# Reading an antibody interface on an LptE family protein

The surface this binder covers is a run of β-strands, the helix beside them and the edges of nearby loops, with charged side chains scattered among small hydrophobic ones. It belongs to an LptE family protein from Lentisphaerota, and the sequence may represent just one domain. The binder is an antibody Fv with a heavy and a light chain.

Target: MTMRLFHRHWRGLALLCCLAILPACYHWGTPEGRPDTSIAIAGIENETTEGALAVTMRQKLQEHFANQPGTSCDNRDGKSDYVLKVRLLPIRTAGVARSELRDKRAREDDANAYQTVLYRIELKAAYELFFSSDLEKPVLSREVVGTADLPRMHDRDIPFQAACRQAADDAARKIVADIFDQESLPLPPAP

Starting design: VH: EVQLLESGGGLVQPGGSLRLSCAASGFTFRYNNMGWVRQAPGKGLEWVSSIYDNDDVTYYADSVKGRFTISRDNSKNTLYLQMNSLRAEDTAVYYCAKFPIFQSGPDDGYWGQGTLVTVSS VL: DIQMTQSPSSLSASVGDRVTITCRASQYVSSSLNWYQQKPGKAPKLLIYSASNLQSGVPSRFSGSGSGTDFTLTISSLQPEDFATYYCQQSYDYPYTFGQGTKVEIK

Structure prediction before any mutation:
């Protein structure tokens, strides 16, 4: 009775590949890769004119860390393996595409015949990653540029704020990719 | 040890082209932002171009925009500067740099020995 | 473009002297200010990054201070190997720009 029931249970698990969806497949995917990792997001310094961008950056970092297998984003200091600090530098806006104006007054002057219709928002984010046991010597110190497109600059409040949030999301994605793209993230010292 | 070794400099006529190379070793090249700085004879330092490791985001000095192209090959640990439409004012020693950013570690702020580019008739 | 103005353009000093070089940015650059040393025929060497942080392997007689627009490099006791040209450089916004340089000569 025992081996047939166990074999049927095993075949059911194997046949469904649902075990790849179940907790056993979750554990199978984690232990062979990288040690479980906890990261606290300590401070986000905001040197931009967009006051809410630090909150957005924290949210986007948390989302991207949560998408990494075996990774937790612990906000409690001293209970994480690593601490991440981020500094947001002032936003740049650069014209990246132009179109000819259809207004006849604008076409009478070649300098006025073109209007920038697409801008790129550039958010430079500098980050430092520390072992929680040593907050004075960073393990990583890098800088990324998050970007977003901004069509039409004549209504800057709402579309600009949305583009800044997209640039923050892009910067957060790059920070998380950098951290986990290292061949071997240094392990914290034993307690 | 961090090492940067430039090559490809030389004498070229106005309107000509050169490609500079910078072979890098002693650090993980793909994770580092890189750049070019030049120094005309008897003059100060002028930033030329930078390239970031993610999505190859590039920046150029106005004096070289549209004529120079920075690129990298992470599989060869090599930084490049393609210089087209060269002018006499492009005459300088060109340095490859592991360029400092917001905060530097012990491996940042290293420069190669430089390679001389001379643009004259 | 952010203009970087160094003062003085040159100076003469004796071994053991305290030397101060200033750098002023035409616009706010936060603490994104670096100091380099260049000896004749050599590539520049990073001394100070982010206004006040000493680069690894640089002697402790070198120090940097300032933020915003006004920055200072100090050599507390000048040594014979310190005569060189010193450059400040902002890394806050493109184009990155250097000061014109300060030549330090031994009296």

All structures and binding outcomes here are computed predictions, and none is measured. Numbering runs sequentially along each chain, without an antibody numbering scheme. Binder residues are marked heavy or light, and all others belong to the target.

## The heavy loops over the strands

The first variant has aspartate in place of heavy Ile101 and tyrosine in place of heavy Gln103, both in CDR-H3. The isoleucine rests against Arg142 and Glu143, while the glutamine hydrogen-bonds to Glu128 and, through its backbone, to Ser141. Applied to the starting design, the pair is predicted to disfavor binding. No reliable pose emerges, so new contacts cannot be read. A carboxylate beside Glu143 could be repelled, but the two effects cannot be separated.

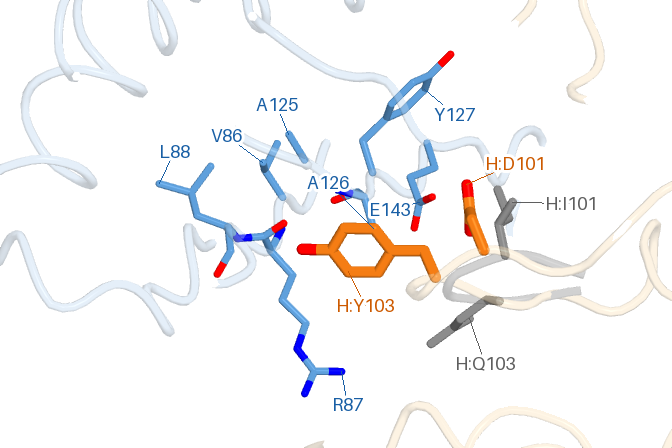
Aspartate at heavy 101 and tyrosine at heavy 103 near Arg87, Ala126 and Glu143, with old side chains gray, new ones orange and target residues blue. Here and below, any dashes link polar atoms that lie close in one sampled model; some don't hold up in repeat predictions, and the text doesn't count them.

Next comes histidine in place of heavy Phe102, whose ring lies against Arg87 and Ala126. The predicted effect on binding is unfavorable, and the binder's placement becomes uncertain. A smaller, more polar ring probably makes a poorer cover for the alanine methyl and the arginine's hydrocarbon stem.

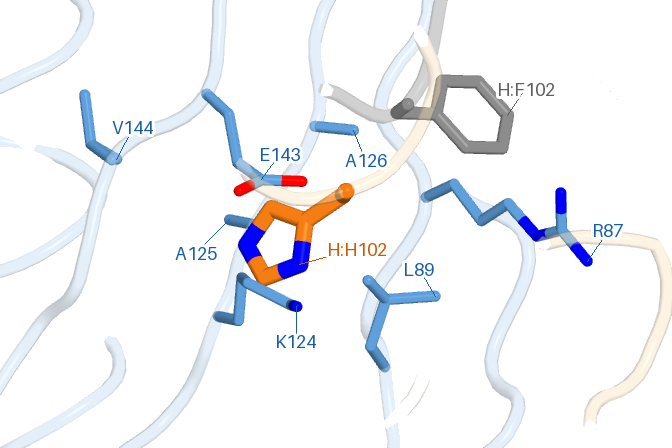
Histidine in place of heavy Phe102, with Arg87, Leu89 and Ala126.

In CDR-H2, valine goes in place of heavy Asp55, which has no lasting contact with the target. This renders the binder less potent in the prediction, with no dependable pose. Contacts do not explain the loss, though a branched, hydrophobic residue may suit this loop poorly.

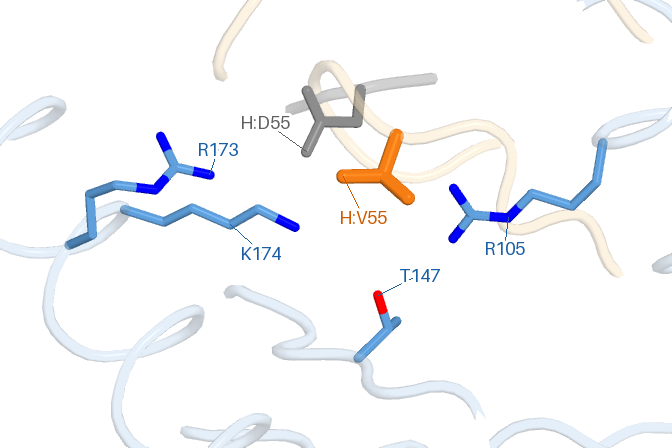
Valine in place of heavy Asp55, with Thr147, Arg173 and Lys174.

Isoleucine in place of heavy Phe102 again removes the phenyl ring from Arg87 and Ala126. It yields a looser predicted binder, whose position is unresolved. Taken with histidine, this suggests that the site needs a broad, flat, nonpolar face, and that hydrophobicity alone is insufficient.

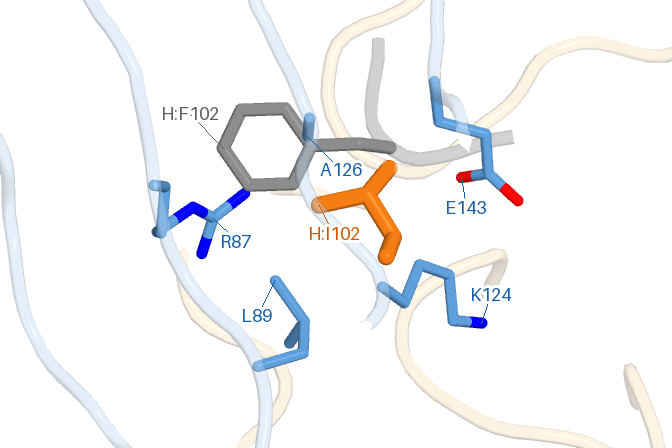
Isoleucine in place of heavy Phe102, with Arg87, Leu89 and Ala126.

## CDR-L3 and CDR-H1 on either flank

Leucine in place of light Tyr96 alters a CDR-L3 residue that hydrogen-bonds to Lys124. The variant is flagged as looser, in prediction, than the best design so far, still the starting one. There is no trustworthy pose, but leucine lacks a hydroxyl to accept the lysine's hydrogen bond, which may be the cost.

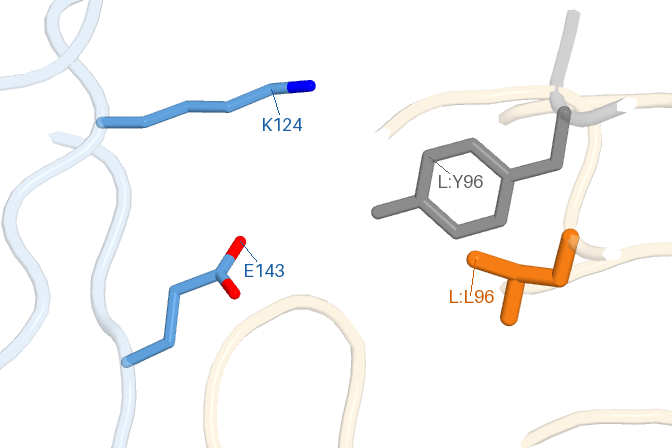
Leucine in place of light Tyr96, with Lys124 and Glu143.

Alanine in place of heavy Asn32 trims a CDR-H1 residue that only grazes Arg142. In the modelled complex, this variant binds less favorably and has no well-defined orientation. So faint a contact hardly explains that; the amide may help shape the loop.

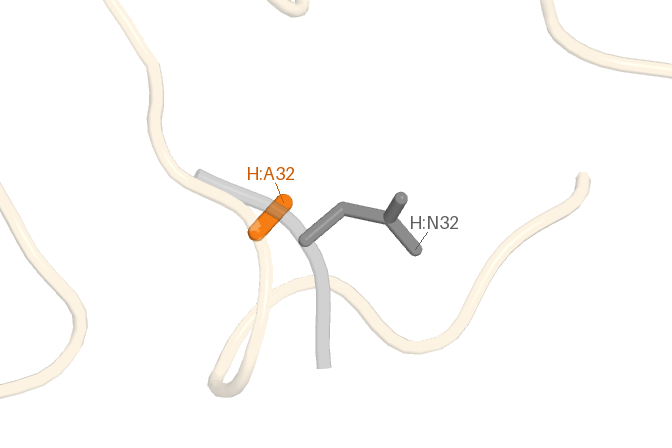
Alanine in place of heavy Asn32, with no target residue close enough to be drawn.

Glutamine in place of light Asp93 neutralizes a residue just within reach of Arg92. The replacement is predicted to disfavor binding, leaving the pose in doubt. Opposite charges attract without close packing, so the aspartate may contribute more than its light touch implies.

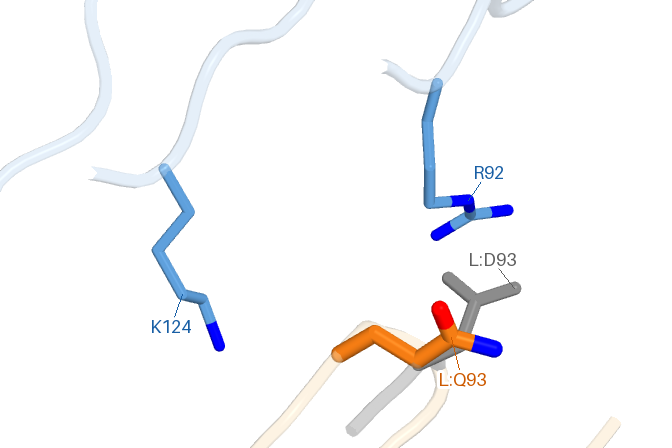
Glutamine in place of light Asp93, with Arg92 and Lys124.

Another variant combines tryptophan in place of light Tyr92 with glutamate in place of light Asp93. The tyrosine leans on Pro90 and makes a backbone hydrogen bond to Lys124, while the aspartate brushes Arg92. The computed call is unfavorable, without a credible pose. Both replacements keep the general chemistry and add size, so crowding is plausible, though either could be responsible.

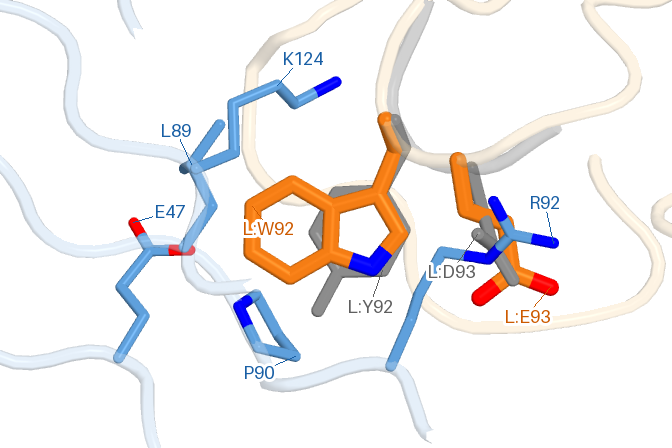
Tryptophan at light 92 and glutamate at light 93, with Pro90, Arg92 and Lys124.

## The helix and the neighboring strand

Valine in place of heavy Tyr31 changes a well-connected CDR-H1 residue. The tyrosine lies against Arg142, Asp181 and Gln182, hydrogen-bonds to the backbones of the latter two, and bonds to Arg142 through its own backbone. The replacement renders the binder more potent in the prediction, and this becomes the best design so far. Valine sits against Asp178 and Asp181 on the helix, without those hydrogen bonds. Perhaps the shorter side chain lets the binder settle more comfortably; a residue with many contacts is not necessarily the best fit.

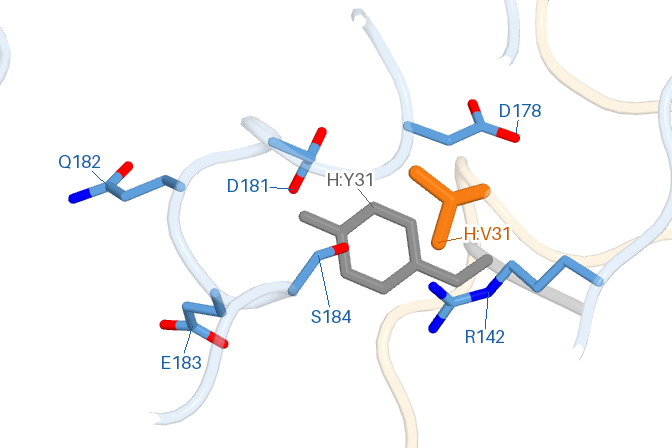
Valine in place of heavy Tyr31, with Arg142, Asp178, Asp181 and Gln182.

With the valine carried forward, arginine goes in place of heavy Phe29, which makes no consistent target contact. This yields a looser predicted binder and is set aside. The arginine reaches Leu140 and hydrogen-bonds to the Val139 backbone, but the pose shifts. Heavy Arg30 gains a salt bridge to Asp178 and a backbone hydrogen bond to Arg142, while nearing that residue's like charge. Heavy Val31 leaves Asp181, heavy Tyr52 leaves Val144, and heavy Asn33 loses its bond to the Glu143 backbone. The losses apparently outweigh the gains.

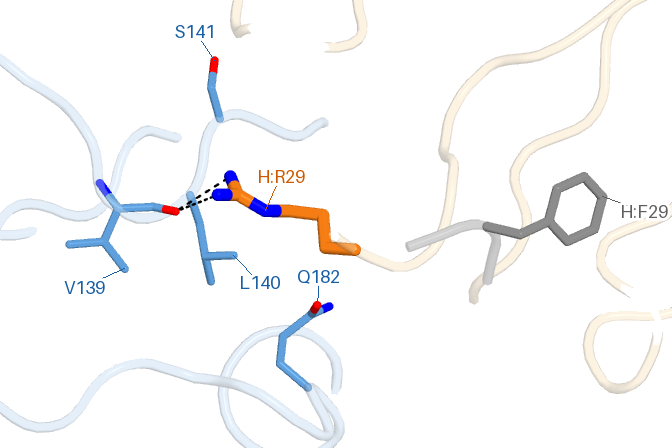
Arginine in place of heavy Phe29, with Val139, Leu140 and Ser141.

## The middle of the sheet and its borders

The next variant has glutamine in place of heavy Tyr52 and tyrosine in place of heavy Phe102. Tyr52 hydrogen-bonds to Glu143 and covers Glu143 through Val145. Phe102 now contacts Arg87, Leu89 and Ala126, with a backbone bond to Glu143. The prediction flags this pair as far looser than the best design so far, and gives no firm pose. Losing one ring's packing and adding a hydroxyl to another at a largely nonpolar site could both hurt, in unknown proportions.

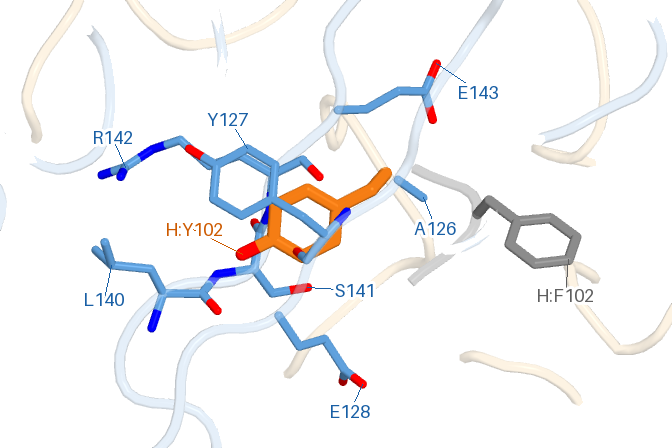
Tyrosine in place of heavy Phe102, with Ala126, Glu128 and Glu143.

Arginine in place of heavy Ser104 comes together with methionine in place of light Tyr96. The serine only skims Ser141, and the tyrosine now makes marginal contact with Lys124 and Glu143. In the modelled complex, the variant binds much less favorably and cannot be placed reliably. These slight contacts explain little. A bulky positive residue near Arg142 may be unwelcome, or the tyrosine may support the loops where the chains meet.

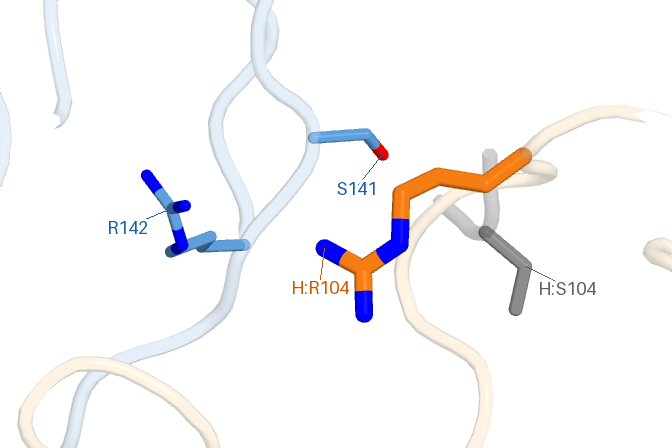
Arginine in place of heavy Ser104, with Ser141 and Arg142.

Serine in place of heavy Asp55 is paired with phenylalanine in place of heavy Gln103. The aspartate still has no stable partner, while the glutamine rests on Glu128 and bonds through its backbone to Ser141. Together they are predicted to favor binding, and both enter the best design so far. The new ring spreads across Arg87, Ala126, Tyr127 and Glu128. The serine makes no persistent contact, but neighboring heavy Asp56 gains a salt bridge to Lys174. Broader packing and a rearranged CDR-H2 are both plausible causes, and neither replacement is tested alone.

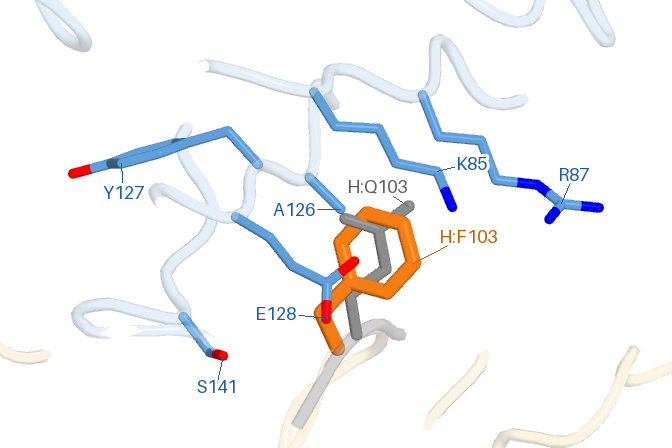
Phenylalanine in place of heavy Gln103, with Arg87, Ala126, Tyr127 and Glu128.

## CDR-H1 around Arg142

Arginine in place of heavy Phe29 is now evaluated on this updated design, where the phenylalanine still has no regular partner. The computed call is favorable, and the arginine is kept. It lies against Leu140, and the pose shifts again. Heavy Arg30 gains a backbone bond to Arg142 despite their like charges, and heavy Asn32 packs against Arg142. Heavy Val31 leaves Arg142 and Asp181, and heavy Asn33 loses its bond to Glu143. The contacts do not fully explain the reversal, but the replacements at heavy 55 and 103 may help the binder accommodate the shift.

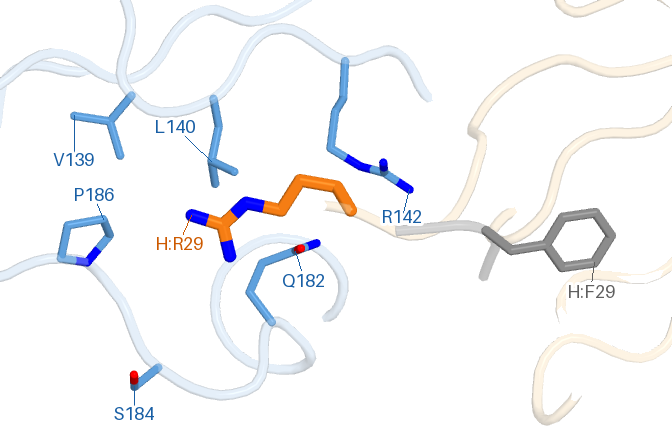
Arginine in place of heavy Phe29, with Leu140, Arg142 and Gln182.

Isoleucine then goes in place of heavy Asn32, which now lies against Arg142 and hydrogen-bonds to the Glu143 backbone. This renders the binder less potent in the prediction and is not kept. Isoleucine retains the packing but not the hydrogen bond. Heavy Asp53 loses its salt bridge to Arg142, and heavy Asn54 leaves Val144. Some relief of repulsion at Asp178, and new contacts to Lys124 and Lys174, evidently do not compensate. As with alanine, the missing amide is a likely cause.

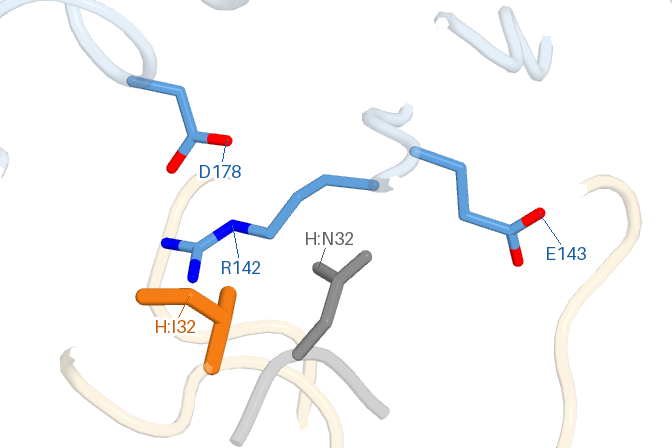
Isoleucine in place of heavy Asn32, with Arg142, Glu143 and Asp178.

## What this surface asks of a binder

The best design overall carries Arg29, Val31, Ser55 and Phe103 in the heavy chain, with the light chain unchanged. It is predicted to bind far better than the start, and its interface is modelled with confidence.

Final design: VH: EVQLLESGGGLVQPGGSLRLSCAASGFTRRVNNMGWVRQAPGKGLEWVSSIYDNSDVTYYADSVKGRFTISRDNSKNTLYLQMNSLRAEDTAVYYCAKFPIFFSGPDDGYWGQGTLVTVSS VL: DIQMTQSPSSLSASVGDRVTITCRASQYVSSSLNWYQQKPGKAPKLLIYSASNLQSGVPSRFSGSGSGTDFTLTISSLQPEDFATYYCQQSYDYPYTFGQGTKVEIK

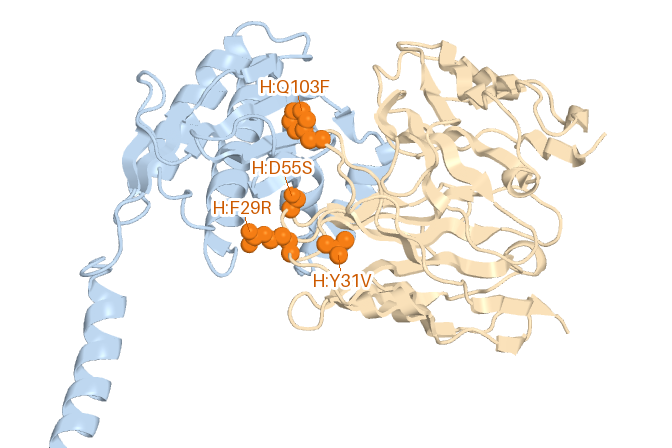
The final complex, with the target pale blue, the binder pale orange and side chains that differ from the start as orange spheres.

The predictions favor aromatic cover for the strands: phenylalanine at heavy 102 over Arg87, Leu89 and Ala126, and tyrosine at heavy 52 over Glu143 and Val145. Phenylalanine at heavy 103 extends that cover toward Glu128, though its support comes only in partnership with serine at heavy 55.

Along the strand from Ser141 to Val145, the favored design offers hydrogen-bonding partners, including heavy Asn32, Asn54 and Ser55. Heavy Ile101 packs against Arg142 and Glu143, while heavy Asp53 and light Asp93 form salt bridges with Arg142 and Arg92. Valine is preferred to tyrosine at heavy 31, and arginine at heavy 29 helps only once heavy 55 and 103 have changed.

The predictions argue against histidine or isoleucine at heavy 102, nonpolar residues at heavy 32, valine at heavy 55, glutamine at light 93 and giving up light Tyr96. They also favor caution with residues that seem idle, since replacing them can unsettle the whole modelled interface.